# An antibody Fv against a YciI family protein

The starting design is an antibody Fv that sits against a largely helical face of a YciI family protein from Solirubrobacterales. All structures and binding outcomes here are computed predictions rather than laboratory measurements.

Target sequence: MFVLSLTYIVDLEEVDRVRDDHLAWISTQYEAGRFIASGPKVPRTGGVILAKAMPRDELDEVIASDPFTREGIATYNVAQFTATTTADELAALQERV

Starting design: VH: QVQLVESGGGVVQPGRSLRLSCAASGFLFKFFDMHWVRQTPDRGLEWVAIIYADLDKEFYADSVKGRFTISRDNYKNTLYLQMNSLRAEDTAVYFCARIGGASGTVSSEDYWGQGTLVTVSS VL: DIQMTQSPSTLSASVGDRVTITCRASQSISNYLAWYQQKPGKAPKLLIYKASNLHTGVPSRFSGSGSGTEFTLTISGLQPDDFVTYYCLQVYKGYTFGQGTKVEIK

Predicted starting complex, target first:
């Protein structure tokens, strides 16, 4: 699985001008089954996306297609982990080794 | 197919309150900011309010600030406008809308309802 | 607030004409301007976004230009369905519509 930490590199006024496009992109990734959870950081310095396991080259294409990447609004930090343990209600996300 | 259907318009006296609803279908409502826009023959289109999808943020036109409250229920896919202390100048057709992103990437998606009439008169 | 001044208020033209509608912003809005068409009794319909980009399904006779404070919508070769009302909308800071331009048949 992946934890995607977005960091804004422009002011919030410029972020907000692109945010509708970013949210439209987010909705397509949920429809494709790639994203599990997402939202703004507190304080509002960026966002976090929890993504299902996928090939890293596929993830890189997904990140490149984000309007926030394309318009220079945010940068991504990617952490990959193996979800060997989950809460019972999230058992479908468990990854086998 | 996307649909936005406004309801709750009607005739009310000045100083009274009215609540508008907008039922959304055909898109993932919880992901998108939503707007109210009103229209009169003499003033044309006037933006009224926005509510953010993923933040606890709302913004209002100066003409309605302090009197109107925009809200949403993502489980019911419904947008609301609570209109308090209504004035004659609030008489308008009220549209709910999803207005496309300012960057306008490959496809800027705009969706508007048919509107609901609010008449404020004595 | 950013003010939008749209001109003319009414425009008379014939089928096949080329017409131009102007919106002027009270301060620079970069290219964050949209154009809408509205037929009587209908909701507004997006024509142009980000000043010059044609929305999906909009005929190529519609075009937009400008940046900063001055913007134009051009309709090349007016069709019968084009004799309706047009609005600009700035989305740079808040949301402000122009007053509208009614295009009437001569």
């Amino acid at each position: 699985m992946f934890v995607l930490s977005l960091t804004y590199i422009v002011d919030l006024e410029e972020v907000d001008r692109v945010r509708d496009d970013h949210l439209a992109w987010i909705s397509t990734q949920y429809e494709a089954g790639r994203f599990i959870a997402s939202g703004p950081k507190v304080p509002r310095t960026g966002g976090v996306i929890l993504a299902k396991a996928m090939p890293r080259d596929e993830l890189d294409e997904v990140i490149a297609s984000d309007p926030f990447t394309r318009e220079g609004i945010a940068t991504y930090n990617v952490a990959q982990f193996t979800a060997t343990t989950t809460a019972d209600e999230l058992a479908a996300l468990q990854e086998r080794v | 197919q996307v649909q936005l259907v406004e309801s709750g318009g009607g005739v009310v006296q000045p100083g009274r309150s009215l609540r508008l609803s907008c039922a959304a279908s055909g898109f993932l409502f919880k992901f998108f900011d939503m707007h109210w826009v009103r229209q009169t023959p003499d003033r044309g289109l006037e933006w009224v309010a926005i509510i953010y999808a993923d933040l606890d943020k709302e913004f209002y036109a100066d003409s309605v600030k302090g009197r109107f409250t925009i809200s949403r229920d993502n489980y019911k896919n419904t947008l609301y406008l609570q209109m308090n202390s209504l004035r004659a100048e609030d008489t308008a057709v009220y549209f709910c809308a999803r207005i496309g992103g300012a960057s306008g990437t490959v496809s800027s998606e705009d969706y508007w309802g048919q509107g609901t009439l609010v008449t404020v008169s004595s | 607030d950013i003010q939008m001044t749209q001109s003319p208020s009414t425009l008379s033209a014939s089928v096949g004409d080329r017409v131009t509608i102007t919106c002027r912003a009270s301060q620079s809005i970069s290219n964050y301007l949209a154009w809408y068409q509205q037929k009587p009794g209908k909701a507004p319909k997006l024509l142009i976004y980000k000043a010059s980009n044609l929305h999906t399904g909009v005929p190529s006779r519609f075009s937009g230009s400008g940046s900063g404070t001055e913007f134009t919508l051009t309709i090349s070769g007016l069709q019968p369905d084009d004799f309706v009302t047009y609005y600009c909308l700035q989305v740079y800071k808040g949301y402000t519509f122009g007053q509208g331009t009614k295009v009437e048949i001569k």

Numbering runs sequentially along each chain, and binder residues are labelled heavy or light. Heavy L28, F31 and F32 lie along the target between A24 and E31. Heavy D33 and D54 form salt bridges with target R19, heavy Y52 hydrogen-bonds to target D16, and heavy L55 and K57 sit beside target R44. Heavy CDR3 meets target D21, while light Y32 and Y92 rest against target R17.

## Around target R44, R17 and R19

Round 1 changes heavy K to E at position 57. Scoring against the target places its predicted binding above the starting design. The lysine holds a positive charge near target R44, whereas the glutamate only grazes that arginine, so relief of repulsion is the likely benefit. Elsewhere, heavy S108 gains a hydrogen bond to the backbone of target D21, and light K93 pairs with target E13. This variant becomes the working design.

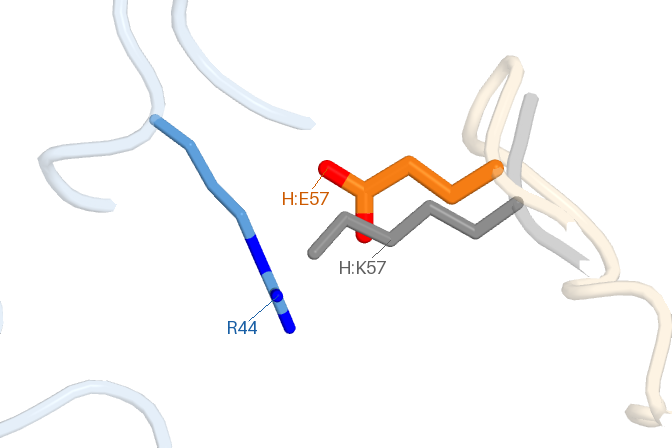
Heavy K to E at position 57 beside target R44, with the old side chain gray, the new one orange and the target blue. Dashes in these pictures mark polar contacts in a single prediction; the text counts only contacts that most of the models share.

Round 2 changes heavy R to K at position 98 and light Y to Q at position 92. With these replacements, the complex is predicted to form far less readily than with the working design. Heavy R98 makes a salt bridge with target D20 that the shorter lysine fails to keep, despite sharing its charge. Light Q92 hydrogen-bonds to target R17 but gives up the tyrosine's packing. Either loss could matter, and neither replacement is kept.

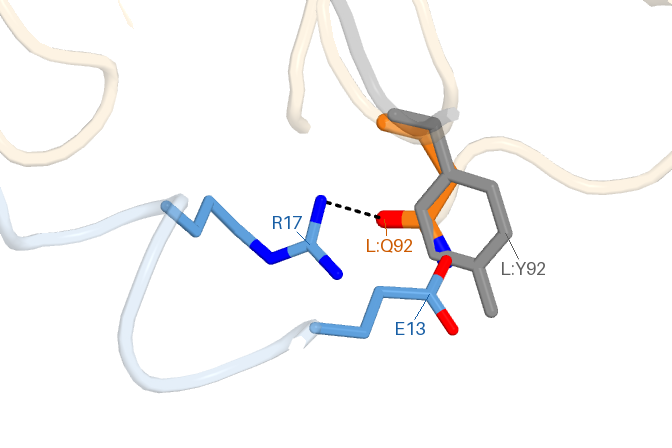
Light Y to Q at position 92, with target E13 and R17.

Round 3 changes heavy F to G at position 32, D to N at position 33 and Y to H at position 52. The variant is modelled to bind far less tightly than the working design and is dropped. Glycine has no side chain to cover target L23 and A24. Neutral asparagine touches target D20 but forfeits the salt bridge with R19, and histidine hydrogen-bonds to target R19 instead of D16. The costs cannot be separated.

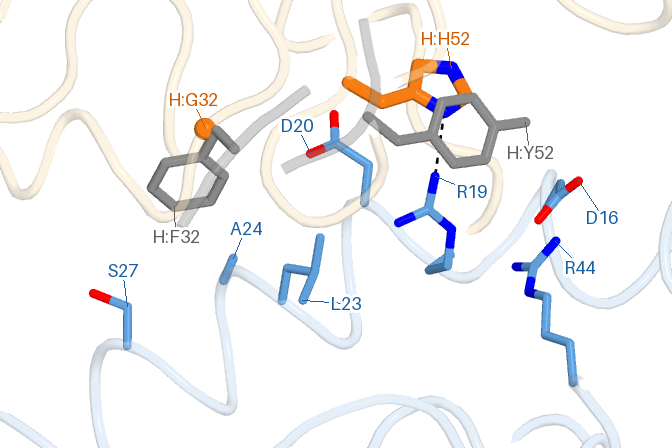
Heavy Y to H at position 52 and F to G at position 32, with target D16, R19, L23 and A24.

Round 4 changes heavy D to Y at position 54. In the prediction, this mutant looks like a large step backward, so the aspartate stays. Tyrosine lies against target L23 and P40 but cannot reproduce the salt bridge to R19, and heavy S108 loses its hydrogen bonds to target D20 and D21. This single replacement suggests that charge pairing is worth more here than added nonpolar surface.

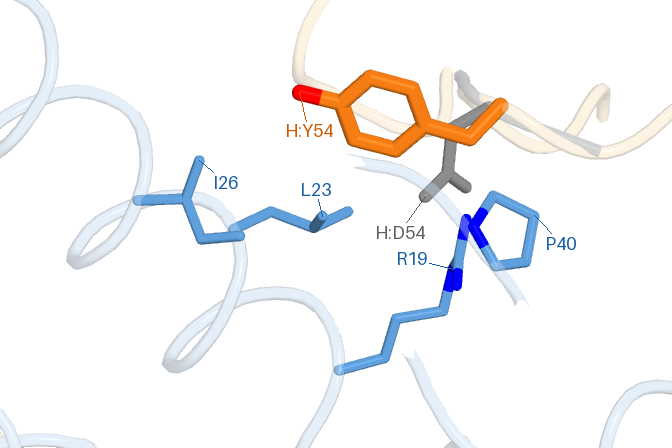
Heavy D to Y at position 54, with target R19, L23, I26 and P40.

## Heavy CDR3 and target D20

Round 5 changes heavy G to F at position 100, heavy T to L at position 105 and light Y to F at position 32. Against the working design, these replacements are predicted to leave a poorer binder, and they are set aside. Leucine trades threonine's hydrogen bonds to target D21 for packing against P67, R70 and E71. Heavy F100 finds no lasting partner, light F32 still meets target R17, and heavy R98 loses target D20. The new packing apparently fails to repay the polar losses.

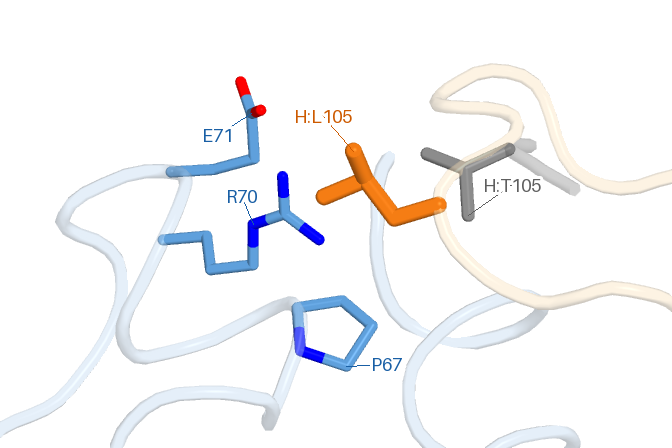
Heavy T to L at position 105 near target P67, R70 and E71, with the old binder laid onto the new pose.

Round 6 changes heavy R to S at position 98 and E to D at position 109. Scoring places the pair far below the working design in predicted binding, and it is discarded. Serine cannot replace the arginine's salt bridge to target D20, while the shorter acid loses only a glancing contact there. As in round 2, the missing bridge is a plausible cause, though neither round isolates it.

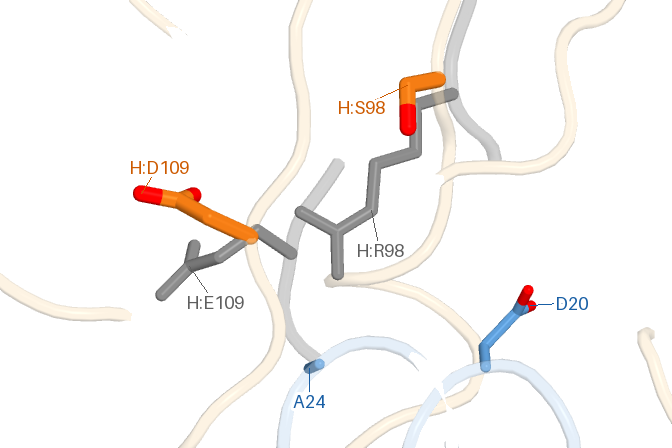
Heavy R to S at position 98 and E to D at position 109, with target D20 and A24.

## Heavy CDR1 along the target helix

Round 7 changes heavy F to P at position 32 and S to T at position 108. If the binder takes both, its complex is expected to form far less readily, so the working design stands. Proline loses the ring's contact with target L23 and A24. Threonine retains a hydroxyl but not serine's hydrogen bonds to target D20 and D21, perhaps because its extra methyl restricts its orientation.

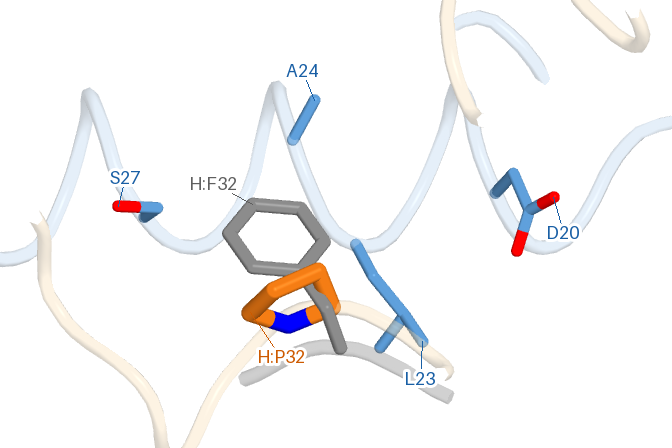
Heavy F to P at position 32, with target D20, L23, A24 and S27.

Round 8 changes heavy F to W at position 32 and light Y to L at position 32. This variant is computed to bind far less tightly than the working design and is not retained. Tryptophan keeps target A24 but loses L23, and leucine only brushes target R17, where tyrosine lies snugly. Heavy Y52 also lets go of target D16. Shape may matter more than hydrophobicity at these sites.

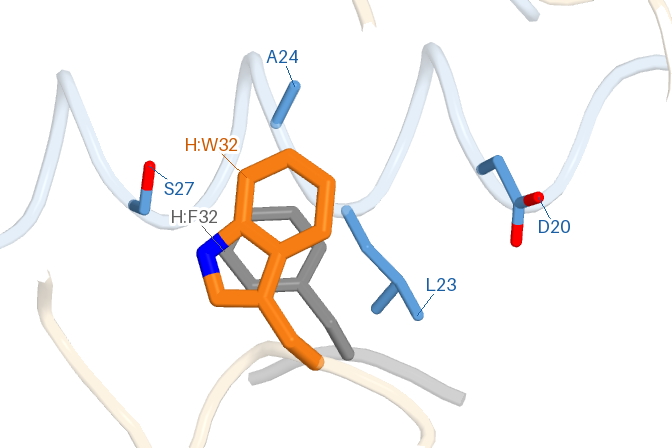
Heavy F to W at position 32, with target D20, L23, A24 and S27.

Round 9 changes heavy F to M at position 31 and Y to T at position 52. As modelled, the mutant looks like a major setback and is dropped. In the working design, the phenylalanine covers target I26, S27 and Y30, and the tyrosine engages target D16 and R19. The variant cannot be placed reliably on the target, so its contacts offer no explanation.

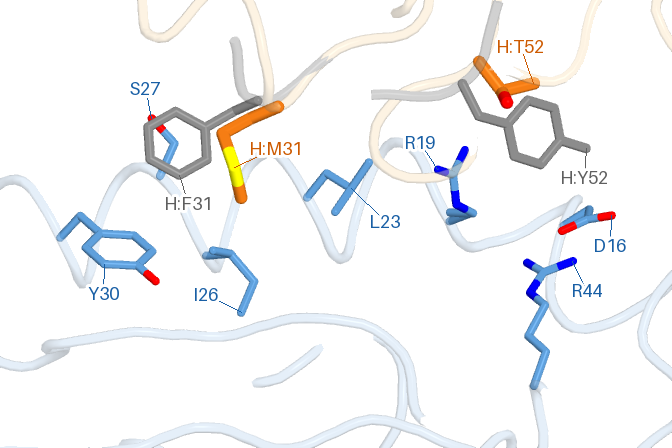
Heavy F to M at position 31 and Y to T at position 52, with target D16, R19, I26, S27 and Y30.

## Heavy CDR2 and the charged patch

Round 10 changes heavy K to Q at position 30 and E to K at position 57. The pair is predicted to leave a far poorer binder than the working design and is not kept. Neither residue at heavy position 30 holds a target contact. The restored lysine again puts positive charge near target R44, consistent with the repulsion inferred in round 1, while heavy R98 and S108 lose their bonds to target D20.

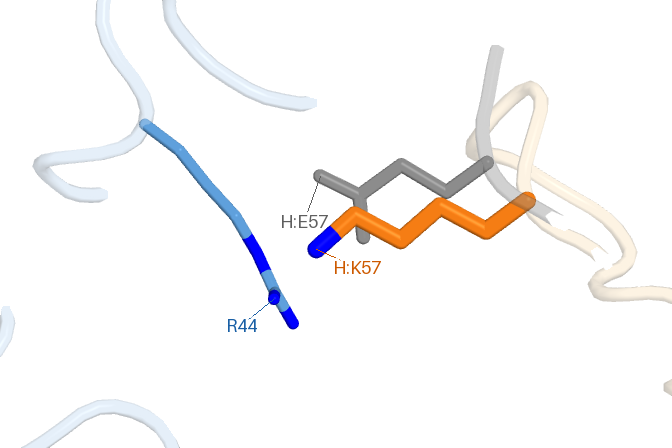
Heavy E to K at position 57, with target R44.

Round 11 changes heavy Y to R at position 52, heavy S to T at position 103 and light V to R at position 91. Scoring places the variant's predicted binding above the working design, and all three carry forward. Heavy R52 turns a hydrogen bond with target D16 into a salt bridge, although it lies near the positive target residues R19 and R44. Heavy S103 and light V91 only skim target R17, whereas heavy T103 hydrogen-bonds to target D21 and light R91 pairs with target D20. Heavy R98 loses its own bridge, so the light chain appears to take over that role. No single replacement can claim the gain.

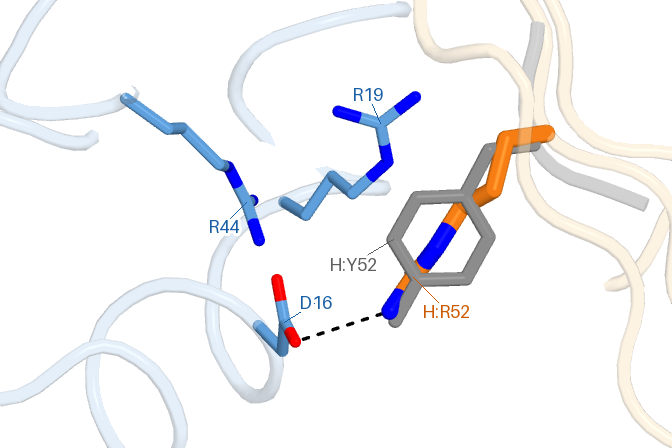
Heavy Y to R at position 52, with target D16, R19 and R44.

## Heavy CDR1 and CDR3

Round 12 changes heavy F to Y at position 32 and A to S at position 102. With both, the complex is predicted to form far less readily, and the working design stays. Tyrosine meets target A24 and S27 just as phenylalanine does. Serine adds a hydrogen bond to the backbone of target R17, while heavy G104 loses one to target D21. These modest shifts do not explain so large a decline.

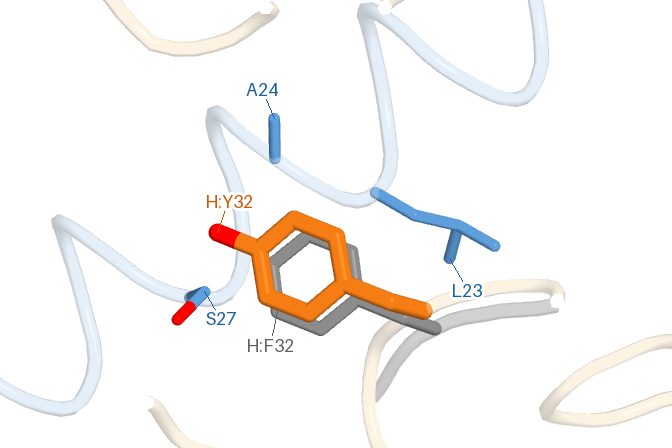
Heavy F to Y at position 32, with target L23, A24 and S27.

Round 13 changes heavy I to L at position 99 and D to S at position 110. The variant is predicted to bind more tightly than the working design and takes its place. Leucine, like isoleucine, only grazes target D20, and heavy position 110 has no stable target contact either way. Heavy T105 regains a backbone hydrogen bond to target D21, suggesting an indirect effect on loop shape.

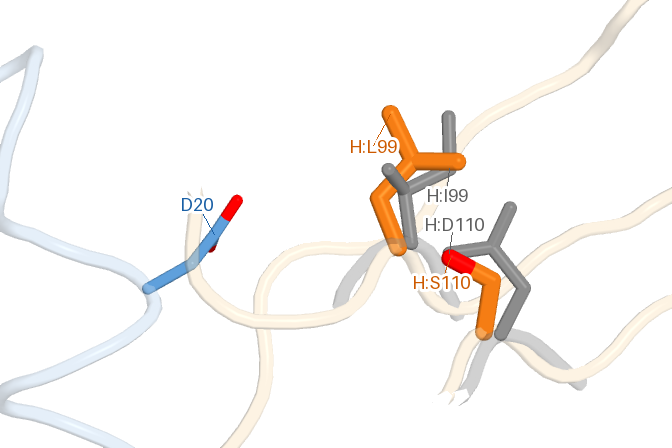
Heavy I to L at position 99 and D to S at position 110, with target D20.

Round 14 changes heavy F to Y at position 31, L to I at position 99 and G to V at position 101. In the model, this mutant looks like a step backward and is set aside. Tyrosine keeps target S27 and Y30 but loses I26, while the other two positions remain marginal contacts. The lost packing or the partial reversal of round 13 could contribute.

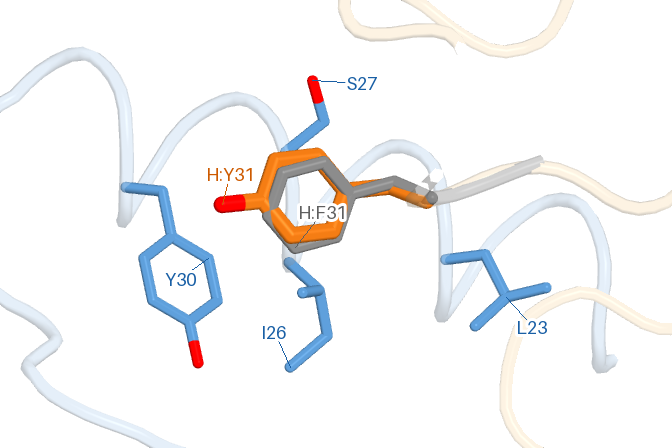
Heavy F to Y at position 31, with target L23, I26, S27 and Y30.

Round 15 changes heavy F to M at position 31 and light K to R at position 93. Against the working design, the pair is predicted to leave a far poorer binder, and neither is kept. Methionine holds target I26 and Y30 but loses S27, and heavy L28 slips off target E31. Arginine preserves the salt bridge to target E13 but brings its charge near target R17. Reduced packing and repulsion are both plausible costs.

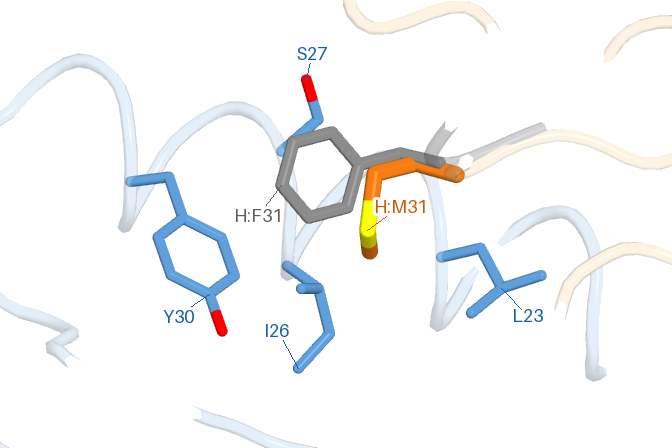
Heavy F to M at position 31, with target L23, I26, S27 and Y30.

## The whole interface

The best design comes from round 13 and is predicted to bind far better than the start. It carries heavy R52, E57, L99, T103 and S110, together with light R91, and its interface is modelled with confidence.

Final design: VH: QVQLVESGGGVVQPGRSLRLSCAASGFLFKFFDMHWVRQTPDRGLEWVAIIRADLDEEFYADSVKGRFTISRDNYKNTLYLQMNSLRAEDTAVYFCARLGGATGTVSSESYWGQGTLVTVSS VL: DIQMTQSPSTLSASVGDRVTITCRASQSISNYLAWYQQKPGKAPKLLIYKASNLHTGVPSRFSGSGSGTEFTLTISGLQPDDFVTYYCLQRYKGYTFGQGTKVEIK

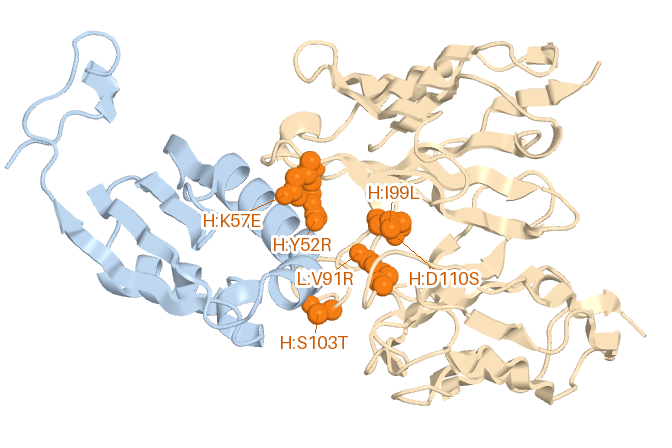
The final complex, with the target pale blue, the binder pale orange and side chains that differ from the start as orange spheres.

The predictions favor a binder that answers this target's closely spaced charges individually. Acids at heavy positions 33 and 54 pair with target R19, while basic residues at heavy 52, light 91 and light 93 meet target D16, D20 and E13, respectively. Target D21 takes hydrogen bonds from the hydroxyl of heavy T103 and the backbone of heavy positions 102 to 105.

Around this polar center, the predictions favor phenylalanines at heavy positions 31 and 32 against the helix, and tyrosines at light positions 32 and 92 against target R17, although none is tested alone. They disfavor lysine at heavy position 57 beside target R44, leaving target D20 without a positive partner, and trading polar contacts at target R19 or D21 for bulk.